# Substitutions in a minibinder against Streptococcus SAG0136_04115

The starting design is a 63-residue minibinder that rests its helix and third strand against the target, the Streptococcus UPF0246 protein SAG0136_04115.

Starting design: MKKKYYIKVKMKKKGDKYIGEYIIKDEKGKIILKQPGVSSNINDLFDFLKLLLKFVEKLEKRQ

Target: MLTILIPPAKEMLENIETIPSHNQFSSLTSDIIKAMSEKSIEELMTIYHFKKEAPAQKEFFRWSAINKATSTHHPAIELYNGLMYRSLKNGISQSAREYLKKTTYITTALYGIVPINYPIQAHRLDFLDNVAINKQALKKLWNQQYDAFVSQQGATPIISLLSNEFETVFSKQQRIKFVKIQFYEKDVKGNLKQHSTISKKGRGAFLKALAENNVEHLEQLPNLSFNNYHYSSSLSNSHTYVFIHHSR

Co-folded model of the target and the binder:
């Protein structure tokens, strides 16, 4: 069995069916909701680095709805709709969705680490946002619970599909245990390229391939082939698995 | 002259819950805000609508 960590997305698909929430929020989540719902539109512009009011107005009313208990809930995997999530969800089978429910967790700044079907509400909050709750940065606020999650996995391998923003919430002692997956594209000259778009598409496609193939053990990764990505033994090691896209 | 904004609110009852959708548009039909809502207590939806009405008043005063 594997544990897989994925980040949230800023882009959300809000026109999907609502689900009931039976989850009680932690005191940390409640504190964050209170603090964010007290922010003015201008303060949200500063926190999110928005140049225009319109996106901050949108976020203001999202927080207001959460605070007034009128916000709708959706399964996290369905609500998040960034590039990685679109790559993951494109044509995914029901059996693959069951695999994700057993293996995959999302590192959020609002709820902590949650399973992919956890009921969440539309919002904007990431660990790079400049906000303090009770004089603590969000990373410090969540660090203990994030590290505890790693300890709770025991001997189960943890595959990290996280960017640095989310990985650094974990203490170094915990995140050195992560199995990392890297994605490259080969250009016409044979040079390897890596950037955020390549990484997001690769992460989504990789996770989909794990789920569709019901991958249970790290030893299966070198044999995995998906979306013209192939394992590179020469660039890989025991803690990092490298996949190269061959765009013929 | 003041710019006008239009608030469209749809509410329906489904079981023991009230489901709402709030839309604010400008005169050209551009969506300024779209927010869904749900609560077993209809007063929560009315309280949120009150917040939206205050927001529209502020937008109209900016002219």
């Amino acid at each position: 069995m594997l544990t897989i960590l994925i980040p949230p997305a800023k882009e959300m698909l809000e026109n999907i069916e609502t689900i009931p929430s039976h989850n009680q929020f932690s005191s940390l989540t409640s504190d964050i909701i209170k603090a964010m719902s007290e922010k003015s539109i201008e303060e949200l512009m500063t926190i999110y680095h928005f140049k225009k009011e319109a996106p901050a107005q949108k976020e203001f009313f999202r927080w207001s709805a959460i605070n007034k208990a009128t916000s709708t809930h959706h399964p996290a995997i369905e609500l998040y709709n960034g590039l990685m999530y679109r790559s993951l969800k494109n044509g995914i089978s029901q059996s693959a969705r069951e695999y994700l429910k057993k293996t995959t967790y999302i590192t959020t700044a609002l709820y902590g680490i949650v399973p992919i079907n956890y009921p969440i509400q539309a919002h904007r909050l990431d660990f790079l946002d400049n906000v303090a709750i009770n004089k603590q940065a969000l990373k410090k606020l969540w660090n203990q619970q994030y590290d505890a999650f790693v300890s709770q996995q025991g001997a189960t391998p943890i595959i990290s599909l996280l960017s640095n923003e989310f990985e650094t919430v974990f203490s170094k002692q915990q995140r050195i245990k992560f199995v990392k997956i890297q994605f490259y594209e080969k250009d016409v000259k044979g040079n390897l390229k890596q950037h955020s778009t390549i990484s997001k598409k690769g992460r989504g496609a990789f996770l989909k391939a794990l789920a569709e193939n019901n991958v249970e053990h790290l030893e299966q990764l070198p044999n995995l082939s998906f979306n013209n990505y192939h394992y590179s033994s020469s660039l890989s090691n025991s803690h990092t698995y490298v996949f190269i896209h061959h765009s013929r | 002259m003041k710019k006008k904004y239009y608030i469209k609110v749809k509410m329906k009852k489904k079981g023991d819950k009230y489901i709402g959708e709030y839309i604010i548009k400008d005169e050209k039909g551009k969506i300024i805000l779209k927010q869904p809502g749900v609560s077993s207590n209809i007063n929560d939806l009315f309280d949120f609508l009150k917040l939206l009405l205050k927001f529209v008043e502020k937008l109209e005063k900016r002219q």

Binder residues F48, L51, L52 and F55 on the helix, with L33 on the third strand, surround target F61. Further along that strand, V38 forms a backbone hydrogen bond with target T70, and P36 and V38 lie against target T72. Binder L45 touches target T70, and binder R62 forms a salt bridge with target E53.

All structures and outcomes here are computed rather than measured, with each effect coming from a comparison of predicted interfaces. Each mutant is a change to the binder, made from and judged against the parent sequence, meaning the best design so far.

## The helix and strand around target F61

What happens with L52->F, on the binder's helix?

Result: The mutant is predicted to bind better and becomes the parent sequence. Both side chains touch target F61, but phenylalanine offers a broader, aromatic surface that may suit the target's ring. Binder Q35 also gains contact with target F61, while binder F48 loses it.

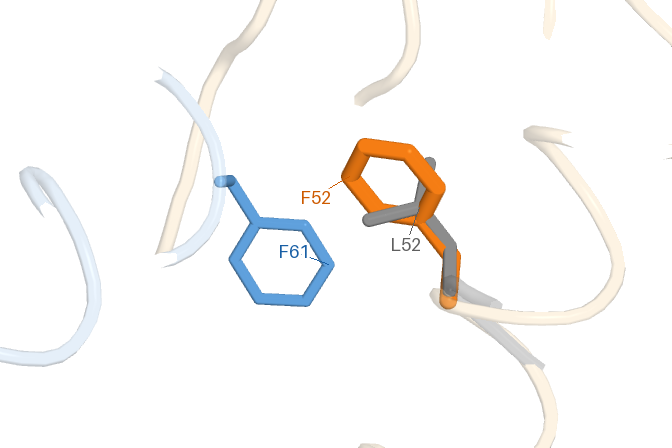
L52->F beside target F61, with the old side chain in gray, the new one in orange and the target in blue. The close-ups each come from a single predicted structure, whose polar contacts are dashed; the text goes by what most predictions agree on, which may be fewer bonds.

How does L33->F, on the third strand, fare?

Result: Predicted affinity decreases sharply. Binder L33 lies against target K58 and F61, whereas the mutant cannot be placed reliably on the target. A rigid ring may not fit the space that leucine occupies.

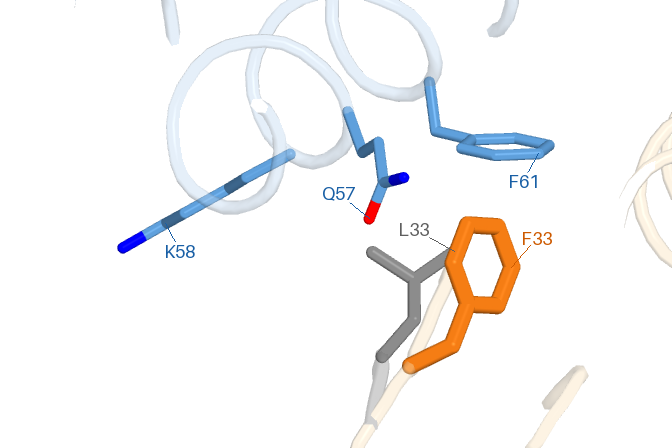
L33->F overlaid on the parent's pose, with target Q57, K58 and F61.

What does F52->E do on the helix?

Result: It is predicted to weaken binding greatly. No dependable complex emerges, probably because a charged group that prefers water replaces a ring in contact with target F61.

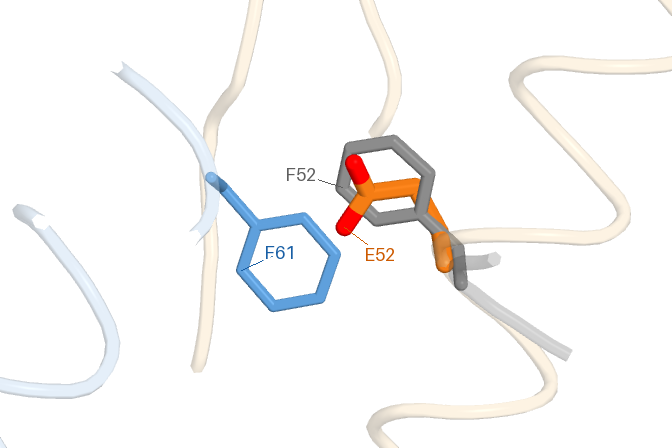
F52->E overlaid on the parent's pose, with target F61.

What if K34->R on the third strand joins L45->Y and R62->H on the helix?

Result: This is a much poorer predicted binder, with an uncertain position on the target. In the parent sequence, K34 has no steady contact, L45 touches target T70 and R62 pairs with target E53. The loss cannot be assigned to any one substitution.

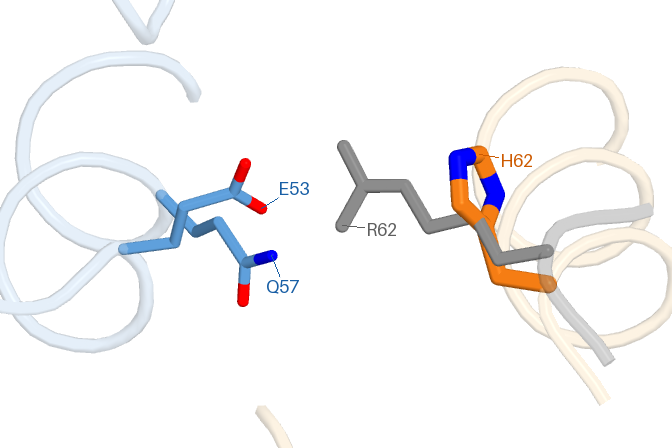
R62->H with target E53 and Q57.

How do V38->T on the third strand and F52->Y and F55->W on the helix work together?

Result: The mutant is predicted to bind far worse and finds no convincing placement. In the parent sequence, V38 meets target T70 and T72, F52 meets target F61, and F55 meets target I41, Q57 and F61. Larger, more polar rings may disturb this packing, though threonine could also contribute.

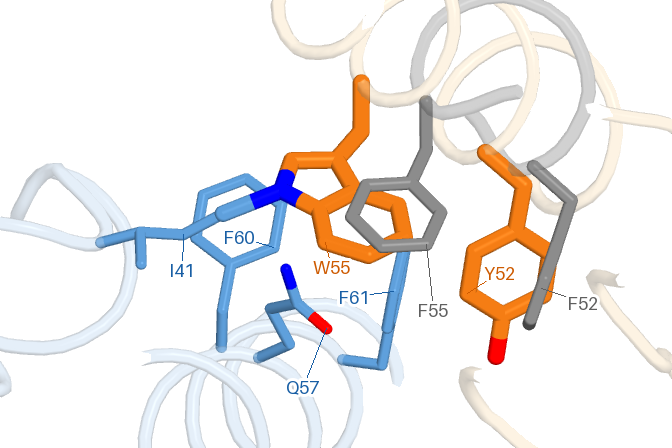
F55->W and F52->Y with target I41, Q57, F60 and F61.

What follows from K34->R and Q35->M on the third strand, plus F55->I on the helix?

Result: Predicted affinity decreases steeply, and the bound arrangement is unclear. Binder Q35 and F55 both touch target F61 in the parent sequence, while binder K34 has no regular partner. Losing the ring at position 55 is a plausible cause, but this mutant does not isolate it.

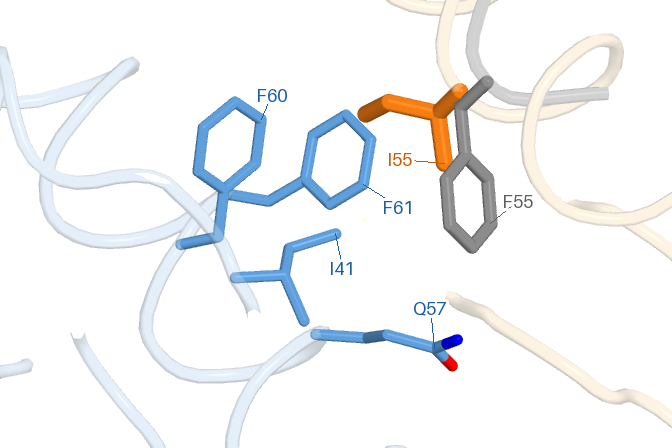
F55->I overlaid on the parent's pose, with target I41, Q57, F60 and F61.

What is the effect of L33->M on the third strand?

Result: The mutant is expected to be a much weaker binder. Methionine keeps leucine's contacts with target K58 and F61 and adds target Q57, while binder Q35 loses touch with target F61. These small changes hardly explain so large a drop, although the results with both phenylalanine and methionine suggest that leucine's shape matters.

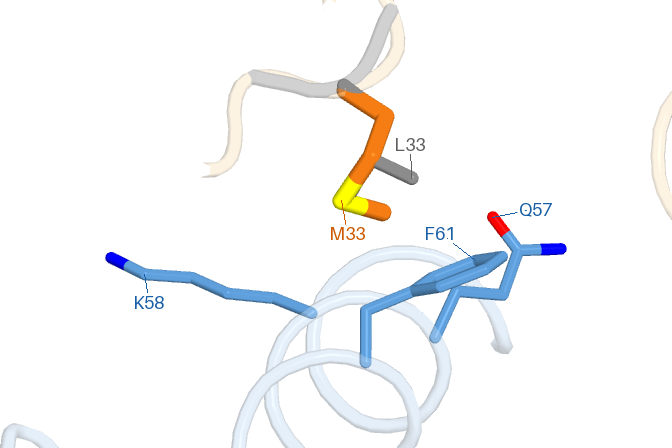
L33->M with target Q57, K58 and F61.

## Along the binder's helix

What about Y6->F on the first strand, with F52->L and F55->L on the helix?

Result: The combination is predicted to weaken binding severely, leaving no trustworthy model of the complex. Binder Y6 has no steady target contact. The other substitutions restore the starting leucine at position 52 and shrink position 55, so target F61 may suffer from losing aromatic neighbors.

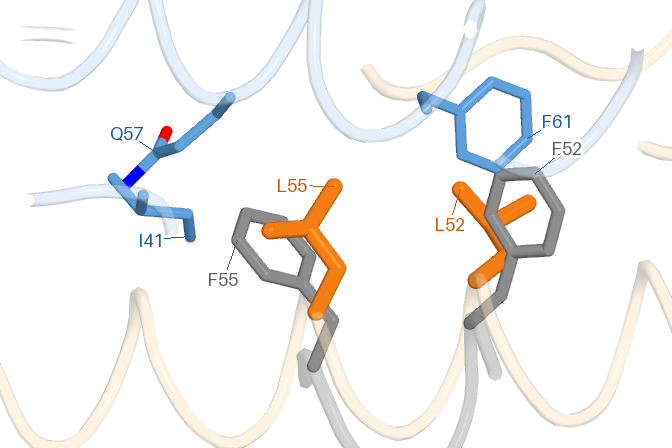
F55->L and F52->L with target I41, Q57 and F61.

How does the helix respond to L45->I, L51->E and R62->M?

Result: The mutant is predicted to bind much worse. Binder position 45 loses target T70, position 51 trades target F60 and F61 for K68, and the salt bridge from position 62 to target E53 fades to a glancing touch. The binder also shifts, parting its Q35 from target F61 and its P36 from target T72. A charge in the hydrophobic cluster may drive this, but the substitutions are not separated.

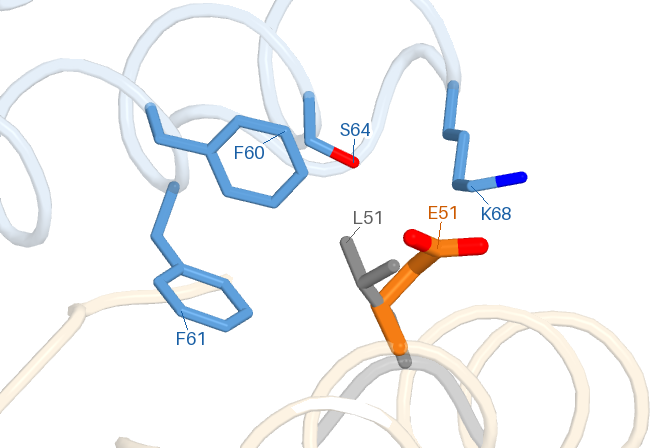
L51->E with target F60, F61, S64 and K68.

What does L51->A do by itself?

Result: It gives a far poorer predicted binder with no well-defined placement. Binder L51 reaches target F60 and F61, and alanine is probably too short to cover those rings.

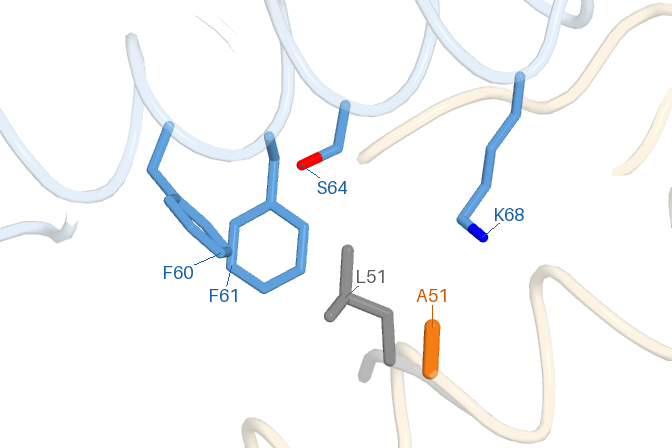
L51->A overlaid on the parent's pose, with target F60, F61, S64 and K68.

And F55->L by itself?

Result: Predicted affinity decreases greatly, and the docking becomes unreliable. Binder F55 spans target I41, Q57 and F61, which a smaller, nonaromatic side chain may be unable to do. This substitution could alone account for the drop in the earlier mutant that contains it.

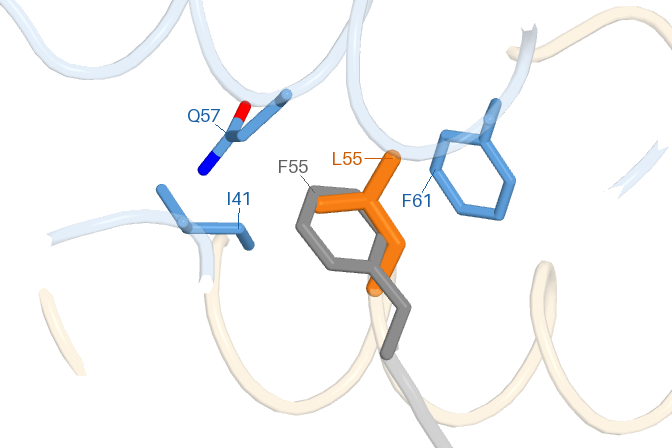
F55->L with target I41, Q57 and F61.

What comes of combining L33->M on the third strand with L45->R and R62->K on the helix?

Result: The mutant is expected to be a far weaker binder and has no settled position. The replaced residues contact target K58 and F61, T70, and E53, respectively. Since L33->M causes a large drop alone, little can be concluded about the other two.

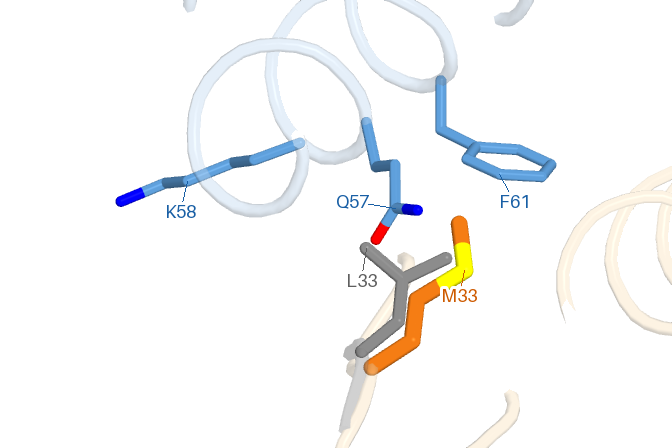
L33->M overlaid on the parent's pose, with target Q57, K58 and F61.

How does L59->M, toward the helix's C-terminus, turn out?

Result: It is predicted to weaken binding markedly, and no reliable complex is found. Binder L59 only grazes target Q57, so its contacts do not explain the result.

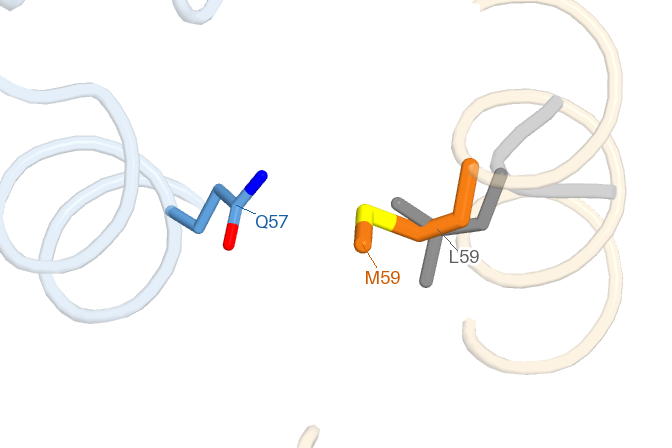
L59->M overlaid on the parent's pose, with target Q57.

## Near the target loop at T70

What does V38->A do on the third strand?

Result: Predicted affinity increases, and the substitution joins F52 in the parent sequence. Alanine keeps the hydrogen bond to target T70, which needs only backbone atoms, while binder positions 36 and 38 lose contact with target T72. A smaller side chain may let the strand sit more comfortably, though no new contact accounts for the gain.

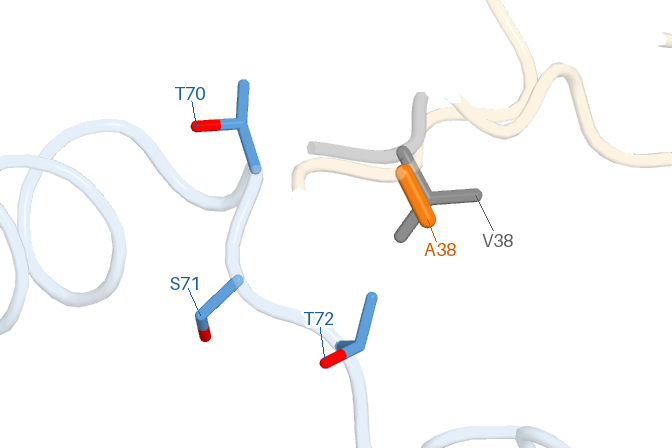
V38->A with target T70, S71 and T72.

What happens with F48->L on the helix?

Result: The mutant is predicted to bind far worse, and its placement is doubtful. Binder F48 lies across target S64, A65 and K68. A flat ring probably covers this stretch of target helix, with its small serine and alanine, better than leucine can.

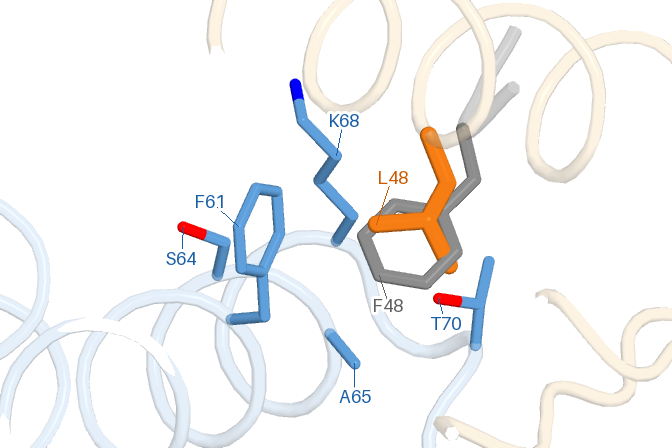
F48->L with target F61, S64, A65, K68 and T70.

## The polar edges

What is the effect of K17->E and G20->A on the second strand, with R62->K on the helix?

Result: The mutant is a better predicted binder, and all three substitutions enter the parent sequence. Where binder K17 only brushes target P20, glutamate hydrogen-bonds to target S21, including its backbone. Binder position 20 has no steady contact before or after, and binder K62 keeps the salt bridge to target E53. Binder K14 gains a hydrogen bond to the backbone of target T18, and binder P36 and A38 now touch target T72. The new hydrogen bonds may help, as may a strand stiffened by replacing glycine, but no substitution can be credited alone.

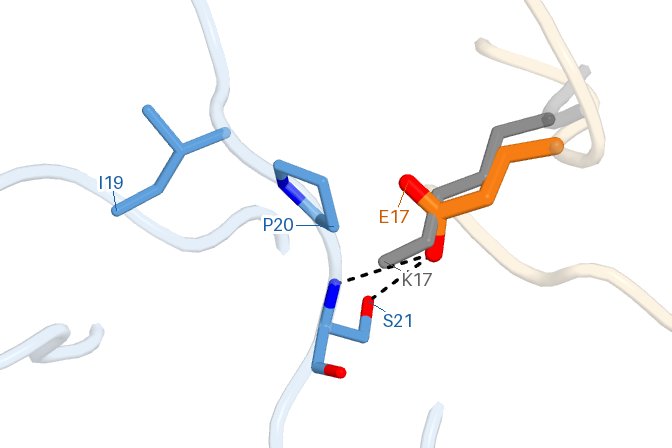
K17->E with target I19, P20 and S21.

What does the charge reversal K62->E do on the helix?

Result: Predicted affinity is about unchanged, and the parent sequence keeps K62. Glutamate loses the salt bridge to target E53 and finds no steady partner, which suggests that this ion pair contributes little.

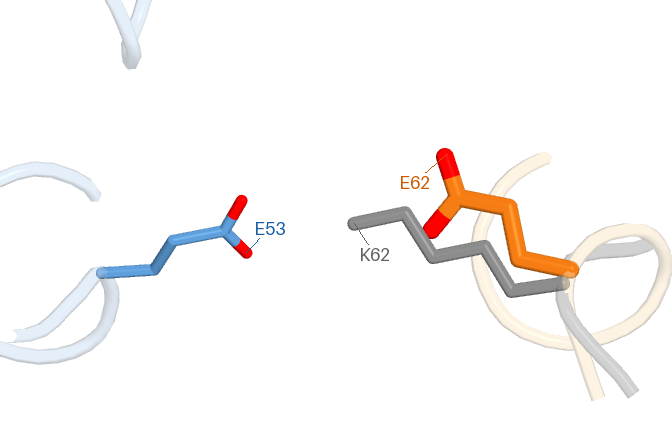
K62->E with target E53.

## The whole interface

The best design carries K17->E, G20->A, V38->A, L52->F and R62->K. It is expected to be a much stronger binder than the starting design, and its interface is predicted with confidence.

Best design: MKKKYYIKVKMKKKGDEYIAEYIIKDEKGKIILKQPGASSNINDLFDFLKLFLKFVEKLEKKQ

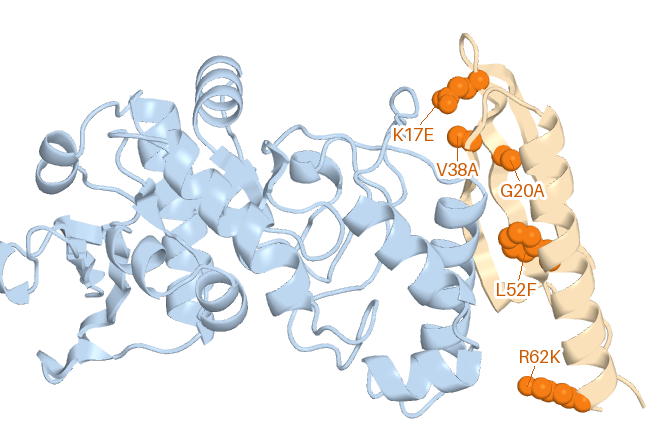
The whole complex, with the target in pale blue, the binder in pale orange and side chains that differ from the start as orange spheres.

Against this target, the predictions favor a closely fitted hydrophobic cluster around target F61, with phenylalanine at binder positions 48, 52 and 55 and leucine at 33 and 51. Beside it, they favor alanine over valine at binder position 38, where the backbone bonds to target T70. At the edge, the best design uses polar side chains, although their separate worth is untested: binder E17 bonds to target S21, and binder K14 bonds to target T18 and forms a salt bridge with the target's own E17. The charge at binder position 62 appears to matter little.

The predictions disfavor putting negative charge into the cluster, shrinking binder positions 48, 51 or 55, replacing binder L33 with phenylalanine or methionine, and replacing binder L59 with methionine. Around target F61, a side chain seems to need a matching size and shape as well as hydrophobic character.